# Matching charge, grease and fit on the H protein: a nanobody worked through swap by swap

The target is the glycine cleavage system H protein from the Terrabacteria group, and the binder is a nanobody, a single antibody domain that grips mainly with three loops, CDR1 to CDR3. Every structure and every outcome below is computed; nothing here has been measured at the bench.

Target sequence: MTFEFEYPDNLRYTESHEYVRLEGEIATIGISSFAIRELGDIVFFELPKVGDTIVAGEPIGTVESVKAVAELYAPVSGTVTAQHGDVVDDPALVMDDPYDDGWLFQVRVDNPDTALAGTLGAGEYRARVEGEG

Starting binder sequence: QVQLQESGGGLVQAGGSLRLSCAVSGSISSIHSMGWYRQAPGKQREFVASINHRGGTAYRDSVKGRFTISRDNAKNTVYLQMNSLKPEDTAVYYCNAKAIVRGAEFESLQYWGQGTQVTVSS

Here is the predicted structure of the unmutated complex.
Amino acid sequence: MTFEFEYPDNLRYTESHEYVRLEGEIATIGISSFAIRELGDIVFFELPKVGDTIVAGEPIGTVESVKAVAELYAPVSGTVTAQHGDVVDDPALVMDDPYDDGWLFQVRVDNPDTALAGTLGAGEYRARVEGEG
Amino acid sequence: QVQLQESGGGLVQAGGSLRLSCAVSGSISSIHSMGWYRQAPGKQREFVASINHRGGTAYRDSVKGRFTISRDNAKNTVYLQMNSLKPEDTAVYYCNAKAIVRGAEFESLQYWGQGTQVTVSS
């Protein structure tokens, strides 16, 4: 077992279990494999709309599974540029691979140099979700 | 506390329609999502449809295009309009409400109605 299959090292994470892949000005956002395991069968994503402005740390949507509904929080600030239509239409795709095919939406960040402030690296995120004894 | 009461079930011929209602009472301001689940004899309870507090909807694939969930906030009632019913839709239908628990990550308070029987004859 390697950390790359559970919490890829090239991503940043939030305490509310969103991840971010930042490439230039574009952040690709989804939920971590931990969140997917805890939610179980996901039936619905409510995502911010293309053109919406989001502010890091604020609630921006919801995810609903058979057993729970949870808020999604913005991991970065910026303007939403895309929703992943295939995942919105078929949330089960996130269960197969949350980090590649399972991305949820994309954001053009306000400032790439500071966009990831307050996010966690994979090691720190793993420690928080697996217990801090 | 939230209480849910379903109504509108019954016996209908295949191709027919029914409208289920779920009246909501109690501390309803905390509810983020309402929906319908169903359970046929000998099977697990399965998701049918949901509607959130912003009006977004989701449906099980096998009912898309035939069922419509809606919400009347003035009456605190959620509806499931079921058209083009098939014998496979026969089940007890349960209304469900979920509330986000602040401070809890993936735990929700869930509320269930008592269920209403829908029987579709061929």

Residues are numbered sequentially along each chain as shown, not by an antibody scheme.

This site poses a mixed chemical problem. The target offers three acidic residues, Glu46, Glu64 and Glu71, set among nonpolar ones such as Phe44, Ala68 and Val69. To one side, His17, Phe34, Ala35 and Leu39 form a greasier patch. A binder has to satisfy the acids without wasting the nonpolar surface. The starting nanobody does some of both: its Arg54 and Lys98 form salt bridges with Glu46 and Glu64, while its Phe106 covers the greasy patch. Each step below tests swaps on the parent sequence, meaning the best-ranked design so far.

## Step 1: Arg54Leu

Residue 54 sits in CDR2, facing the target's Glu46. Swapping Arg for Leu is expected to leave affinity about where it was, so the parent sequence stays unchanged. Arg54 both packs against Glu46 and forms a salt bridge with it; Leu54 keeps only the packing. Elsewhere, Lys98 loses its salt bridge with Glu64, while His32 gains a hydrogen bond to Thr62 and Phe47 packs against Val66. The new contacts may roughly pay for the lost charge pairing.

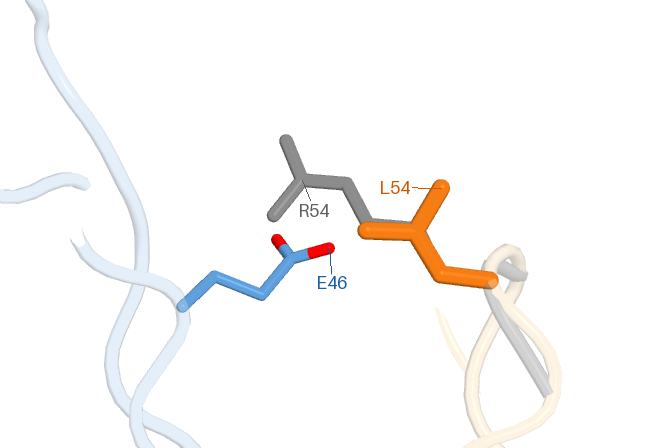
Arg54Leu beside the target's Glu46, with the old side chain gray, the new one orange and the target residue blue. In every panel, a dashed line is a polar contact in that particular model; the text goes by what most predictions agree on, which may be fewer bonds.

## Step 2: Glu105Lys

Residue 105 lies late in CDR3. Reversing its charge ranks level with the parent sequence, which is kept. Glu105 hydrogen-bonds to the target's His17 and packs against it. Lys105 gives that up for slight contact with Glu132 and Gly133, and the neighboring Phe106 no longer packs against Phe34. A positive Lys near the acidic Glu132 may offset part of the loss.

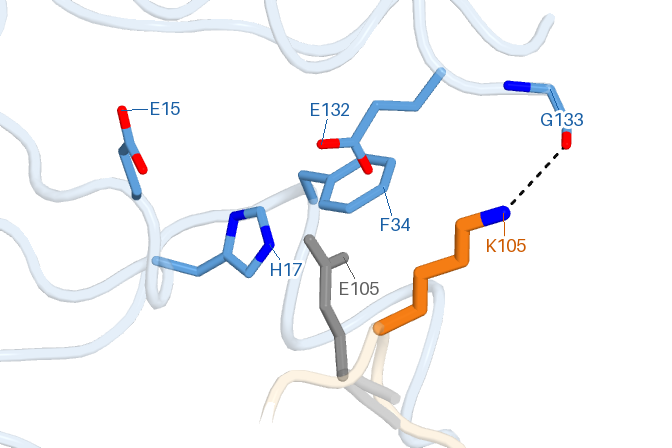
Glu105Lys, shown with the target's Glu15, His17, Phe34, Glu132 and Gly133.

## Step 3: Ser50Thr/Lys98Asp/Ile100Leu

This triple swap is inferior by the score, and by a large margin, so it is set aside. In the parent sequence, Ser50 hydrogen-bonds to Glu64, Lys98 forms a salt bridge with that same Glu64, and Ile100 packs against Val69, Ala70 and Glu71. The model gives no reliable placement for the variant, so its new contacts can't be read. Asp98 would bring a negative charge toward the negative Glu64, a likely source of repulsion, though the three swaps are not tested separately.

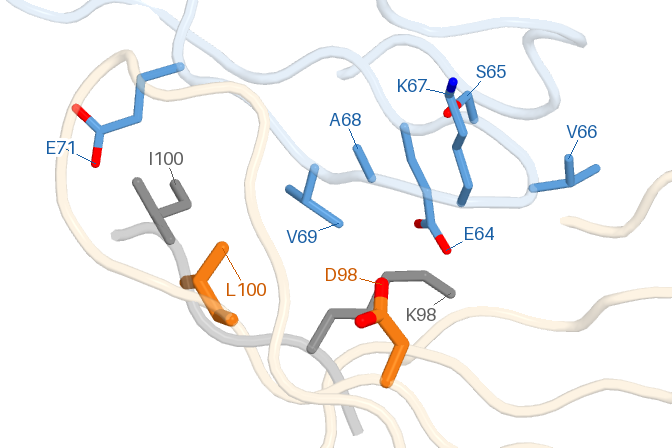
Lys98Asp and Ile100Leu, with target residues from Glu64 to Val69 and Glu71.

## Step 4: Lys98Ser/Phe106Trp/Ser108Thr

Together these CDR3 swaps make a far poorer predicted binder, and the parent sequence carries on. Before the change, Lys98 pairs with Glu64, Phe106 covers His17, Phe34, Ala35, Glu38 and Leu39, and Ser108 packs against Ala68 while its side chain hydrogen-bonds to the backbone of Val69. Again the predicted complex is too uncertain to interpret. Trp is larger than Phe and may not fit the patch, but the bundle doesn't show which swap does the harm.

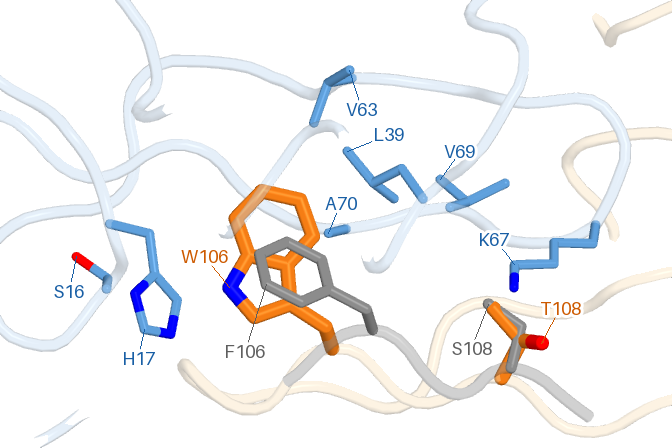
Phe106Trp and Ser108Thr, among target residues including His17, Leu39, Lys67 and Val69.

## Step 5: Ser33Arg/Ser50Asn/Asn52Gly

These swaps in CDR1 and CDR2 are expected to reduce affinity sharply, and none is carried forward. Arg33 does gain a salt bridge with Glu64, where Ser33 had a hydrogen bond, and it also packs against Phe44. But Asn50 has only slight contact with Phe44 and Glu64 in place of Ser50's hydrogen bond to Glu64, and Gly52 loses Asn52's hydrogen bond to Glu46. Gly has no side chain with which to hold Glu46, which is one plausible cost. An added salt bridge, evidently, does not guarantee a better rank.

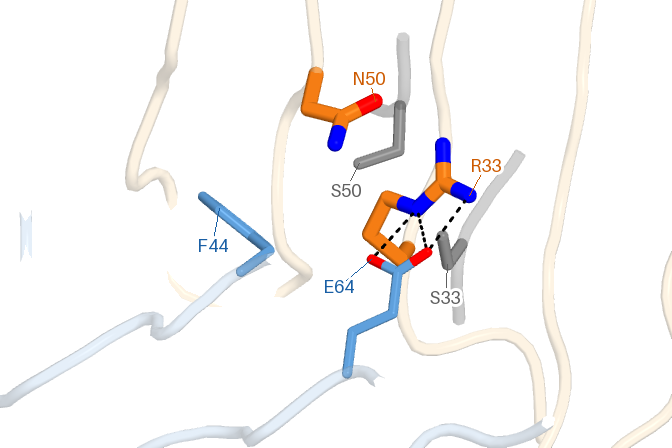
Ser33Arg and Ser50Asn beside the target's Phe44 and Glu64.

## Step 6: Arg54Tyr

Back at position 54, Tyr ranks lower than the parent's Arg, which therefore remains. Tyr54 still packs against Glu46 but has no salt bridge with it. That is also what Leu54 does in step 1, at no predicted cost, so the lost charge pair cannot be the whole story. The listed contacts don't explain why Tyr fares worse than Leu.

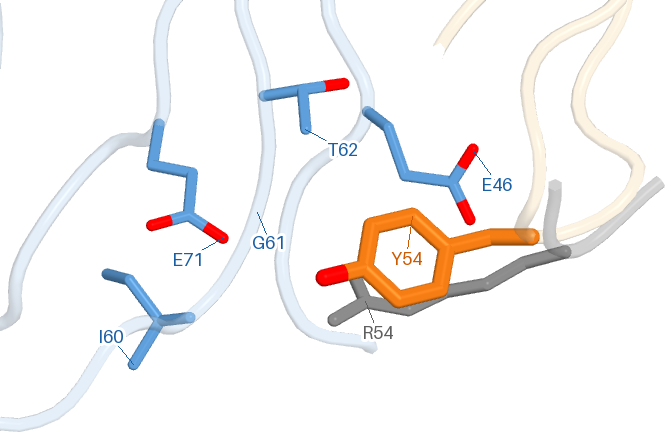
Arg54Tyr, with the target's Glu46, Ile60, Gly61, Thr62 and Glu71.

## Step 7: Ser33Val/Phe106Asn/Ser108Leu

This combination is expected to hurt badly, and the parent sequence is retained. It replaces Ser33, which hydrogen-bonds to Glu64; Phe106, which fills the greasy patch; and Ser108, which reaches the backbone of Val69. With no dependable model of the altered interface, only the old contacts can be discussed. Polar Asn106 is probably a poor match for Phe34, Ala35 and Leu39, though its share of the loss is unknown.

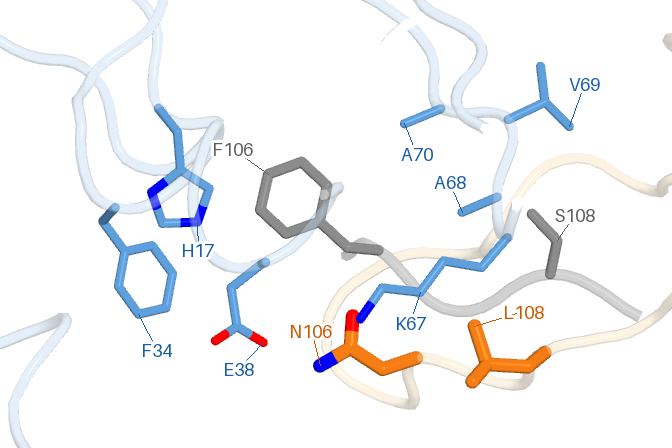
Phe106Asn and Ser108Leu laid onto the earlier design's pose, near the target's His17, Phe34, Glu38 and Val69.

## Step 8: Ser50Arg/Arg54Phe/Ser108Thr

The outcome is far inferior by the score, so the parent sequence stands. Ser50 gives up its place near Glu64, Arg54 its salt bridge with Glu46, and Ser108 its position against Ala68 and Val69. The model cannot say with confidence where the new side chains settle. On charge alone, Arg50 might look attractive next to Glu64, but it is much larger than Ser and may crowd the spot. The other two swaps could equally be to blame.

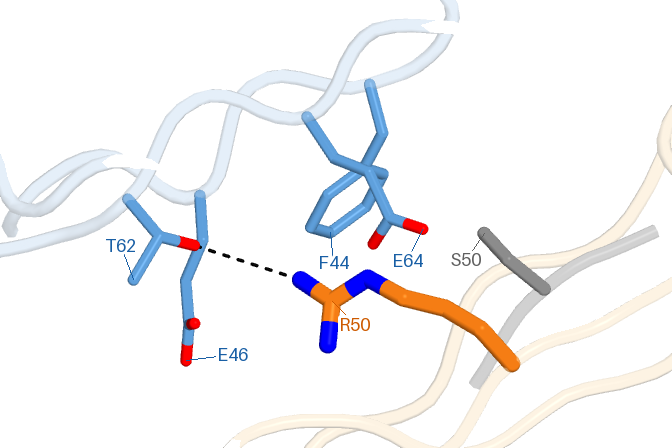
Ser50Arg, with the target's Phe44, Glu46, Thr62 and Glu64.

## Step 9: His32Tyr/Lys98Met/Phe106Leu

This triple swap is a better predicted binder and becomes the parent sequence. Tyr32, in CDR1, keeps His32's packing against Val69 and adds a hydrogen bond to Glu46 and packing against Thr62. Met98 gives up the salt bridge with Glu64 but packs against Val66, Lys67 and Ala68. Leu106 covers the same five residues as Phe106. Nearby, the backbone of Val101 now hydrogen-bonds with the backbones of Val69 and Glu71. Nonpolar Met may suit this stretch better than a charged Lys, but the gain belongs to the set, not to any one swap.

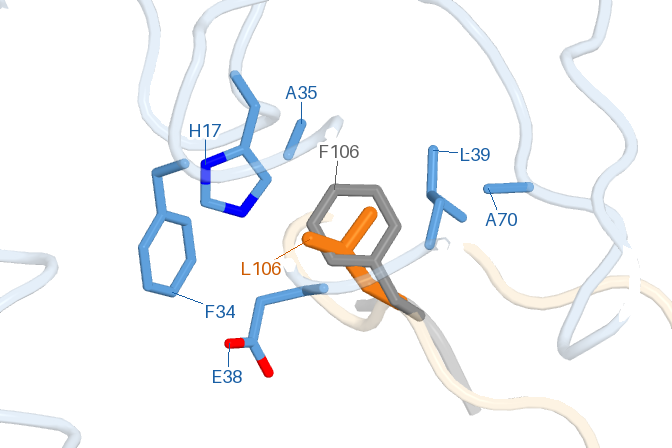
Phe106Leu over the target's His17, Phe34, Ala35, Glu38, Leu39 and Ala70.

## Step 10: Ala99Glu

A single swap in CDR3, Ala99Glu ranks higher and joins the parent sequence. The contacts give no reason: residue 99 has only marginal contact with the target's Val69 both before and after. Because the swap is made alone, the predicted gain is its own, but its cause stays open.

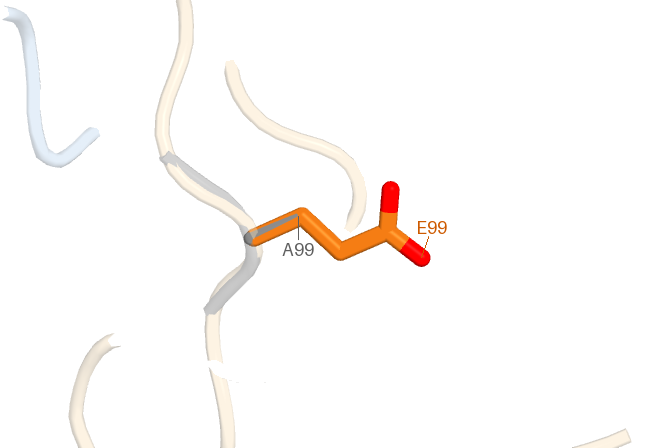
Ala99Glu, where no target residue lies close enough to be drawn.

## Step 11: Glu105Pro

In the present parent sequence, Glu105 has only slight contact with Ala70. Replacing it with Pro is expected to reduce affinity, so Glu105 stays. Pro105 packs against Ser16, and Tyr37 regains a side-chain hydrogen bond to the backbone of Val66. Against that, Val101 loses its backbone hydrogen bond with Val69 and its packing against Ala70, and Met98 no longer packs against Val66. The losses around Val101 may outweigh the gains.

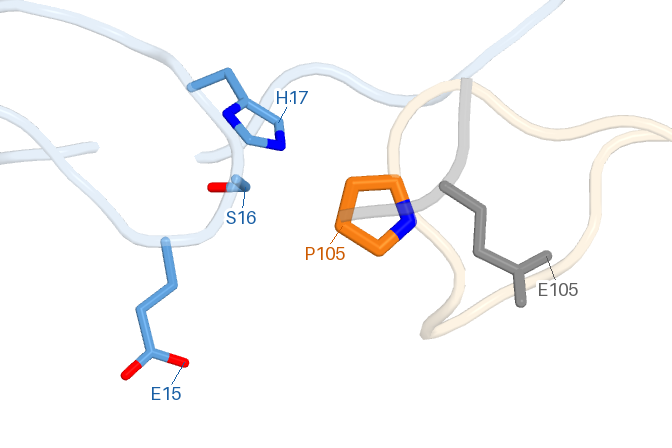
Glu105Pro near the target's Glu15, Ser16 and His17.

## Step 12: Arg102Lys/Gly103Thr/Ala104Asn

Three neighboring swaps in CDR3 make a much poorer predicted binder and are dropped. Arg102 packs against Glu71 and forms a salt bridge with it; Lys102 has no lasting contact with the target. The backbones of Gly103 and Ala104 hydrogen-bond to Tyr73 and His17, and both bonds disappear. Thr103 packs against Ser16 instead, and Asn104 makes only passing contacts. Lys keeps the positive charge, so charge alone doesn't secure this position; the bulkier side chains at 103 and 104 may disturb the loop.

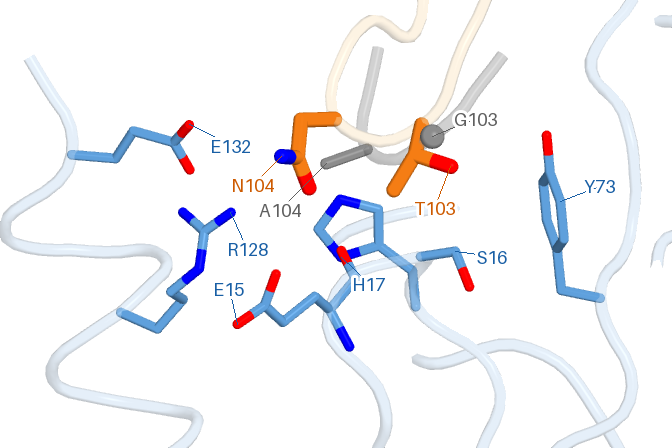
Gly103Thr and Ala104Asn, with the target's Glu15, Ser16, His17, Tyr73, Arg128 and Glu132.

## Step 13: Glu99Ser/Leu106Met/Ser108Gly

This set ranks far lower, and the parent sequence is unchanged. Ser99 touches Val69 as faintly as Glu99 did. Met106 keeps most of Leu106's packing but loses Phe34. The clearest change is at 108, where Ser packs against Ala68, bonds through its side chain to the backbone of Val69 and pairs backbone to backbone with Lys67. Gly108 retains only faint contact with Ala68. Having no side chain, Gly cannot replace the bond to Val69, a likely part of the loss.

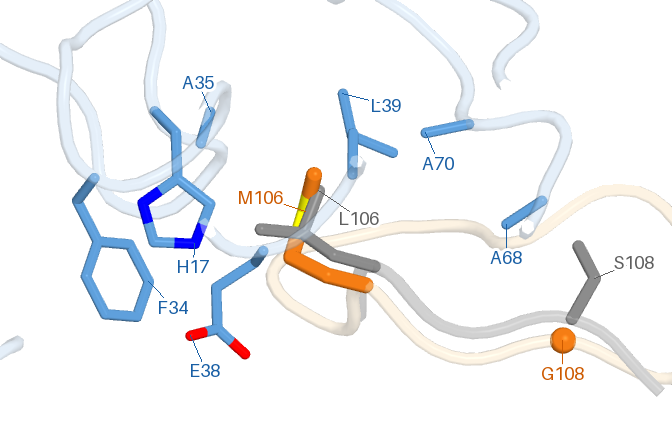
Leu106Met and Ser108Gly, with the target's His17, Phe34, Ala35, Glu38, Leu39, Ala68 and Ala70.

## Step 14: Ser50Asn/Arg54Ser/Ala58Arg

These CDR2 swaps are expected to hurt a great deal, so the parent sequence holds. Asn50 loses the hydrogen bond to Glu64, and Ser54 exchanges Arg54's salt bridge with Glu46 for a hydrogen bond. Arg58 packs against Val43 and Phe44, where Ala58 touched Phe44 alone, while Phe47 lets go of Val43. A large charged Arg may be a poor partner for those two nonpolar residues, even with more contact, but the swaps are not separated.

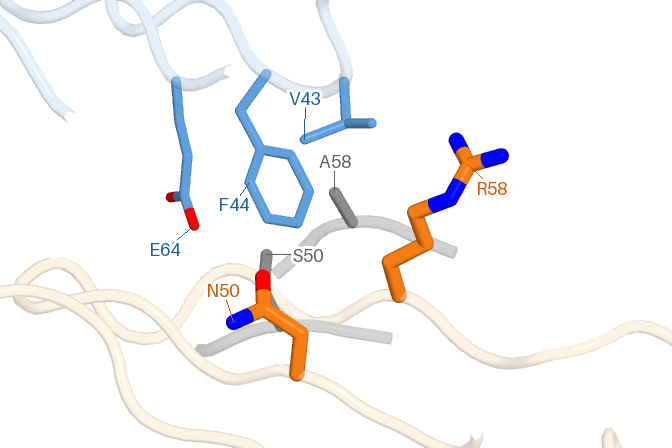
Ala58Arg and Ser50Asn, with the target's Val43, Phe44 and Glu64.

## Step 15: Arg54Leu/Gly56Asn/Glu105Pro

This combination is superior by the score and becomes the parent sequence. Leu54 trades the salt bridge with Glu46 for packing against both Phe44 and Glu46, and Asn56 adds packing against Phe44. Pro105 again packs against Ser16. Ser50 loses its hydrogen bond to Glu64, yet Tyr32 now packs against that residue. Nonpolar Leu is a sensible match for Phe44. Two of these swaps have been tried singly, Leu54 with no predicted gain and Pro105 at a loss, so the benefit seems to depend on the company they keep.

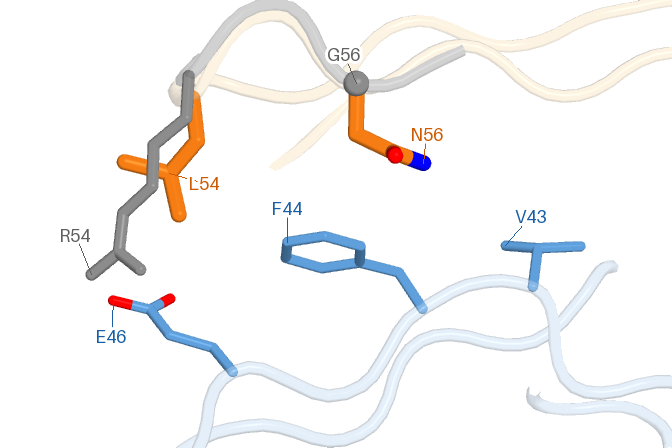
Arg54Leu and Gly56Asn beside the target's Val43, Phe44 and Glu46.

## Step 16: Tyr32His/Met98Arg/Leu106Phe

The result is a far poorer predicted binder, and the parent sequence is kept. On paper, Arg98 gains much: a salt bridge with Glu64 and side-chain hydrogen bonds to the backbones of Ser65, Val66 and Lys67. Phe106 covers the same residues as Leu106. His32, however, loses Tyr32's hydrogen bond to Glu46 and its packing against Glu64, and Leu54 no longer packs against Phe44. Those losses may outweigh the new polar contacts, though the bundle hides each swap's share.

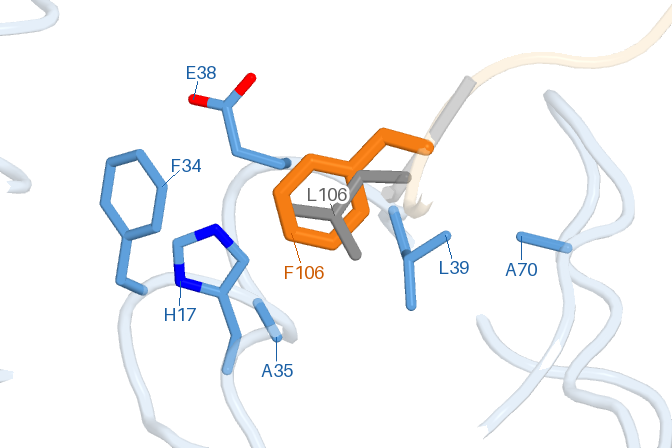
Leu106Phe over the target's His17, Phe34, Ala35, Glu38, Leu39 and Ala70.

## The best-ranked design

The best design overall is the one from step 15. It differs from the start by His32Tyr, Arg54Leu, Gly56Asn, Lys98Met, Ala99Glu, Glu105Pro and Phe106Leu, and it ranks far higher than the starting nanobody.

Best-ranked binder sequence: QVQLQESGGGLVQAGGSLRLSCAVSGSISSIYSMGWYRQAPGKQREFVASINHLGNTAYRDSVKGRFTISRDNAKNTVYLQMNSLKPEDTAVYYCNAMEIVRGAPLESLQYWGQGTQVTVSS

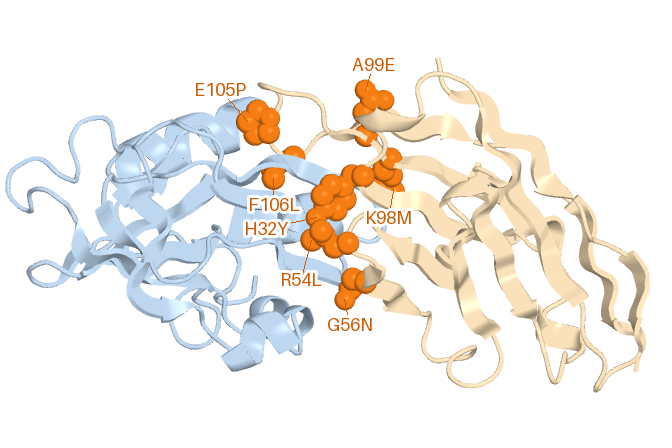
The whole complex, with the target pale blue, the binder pale orange and the side chains that differ from the start as orange spheres.

## What this target wants from a binder

The predictions favor a binder that covers the nonpolar surface well and spends its charges sparingly. At 106, a mid-sized nonpolar side chain suits the patch around Phe34, Ala35 and Leu39. Phe and Leu both cover it, while sets containing Trp, Asn or Met all rank far lower, always alongside other swaps. At 98, Met appears in a winning set, and Asp, Ser and Arg only in losing ones; a salt bridge with Glu64 is not enough by itself.

In CDR1, Tyr32 reaches Glu46, Thr62, Glu64 and Val69 together, and small, polar Ser33 is best left alone. In CDR2, Leu54 works alongside Asn56 against Phe44, whereas Tyr54 is predicted to hurt on its own. Small residues look safest at 50 and 58, since every set that enlarges either one ranks far lower.

Later in CDR3, Arg102 holds Glu71, next to Gly103, whose backbone bonds to Tyr73, and Ala104; changing all three together is costly. Ser108 also merits keeping, as every set that replaces it with Thr, Leu or Gly falls far behind. Glu99 helps for reasons the contacts don't reveal, and Pro105 pays off only in combination. The main thing to avoid is adding charge or bulk simply because an acidic residue is near.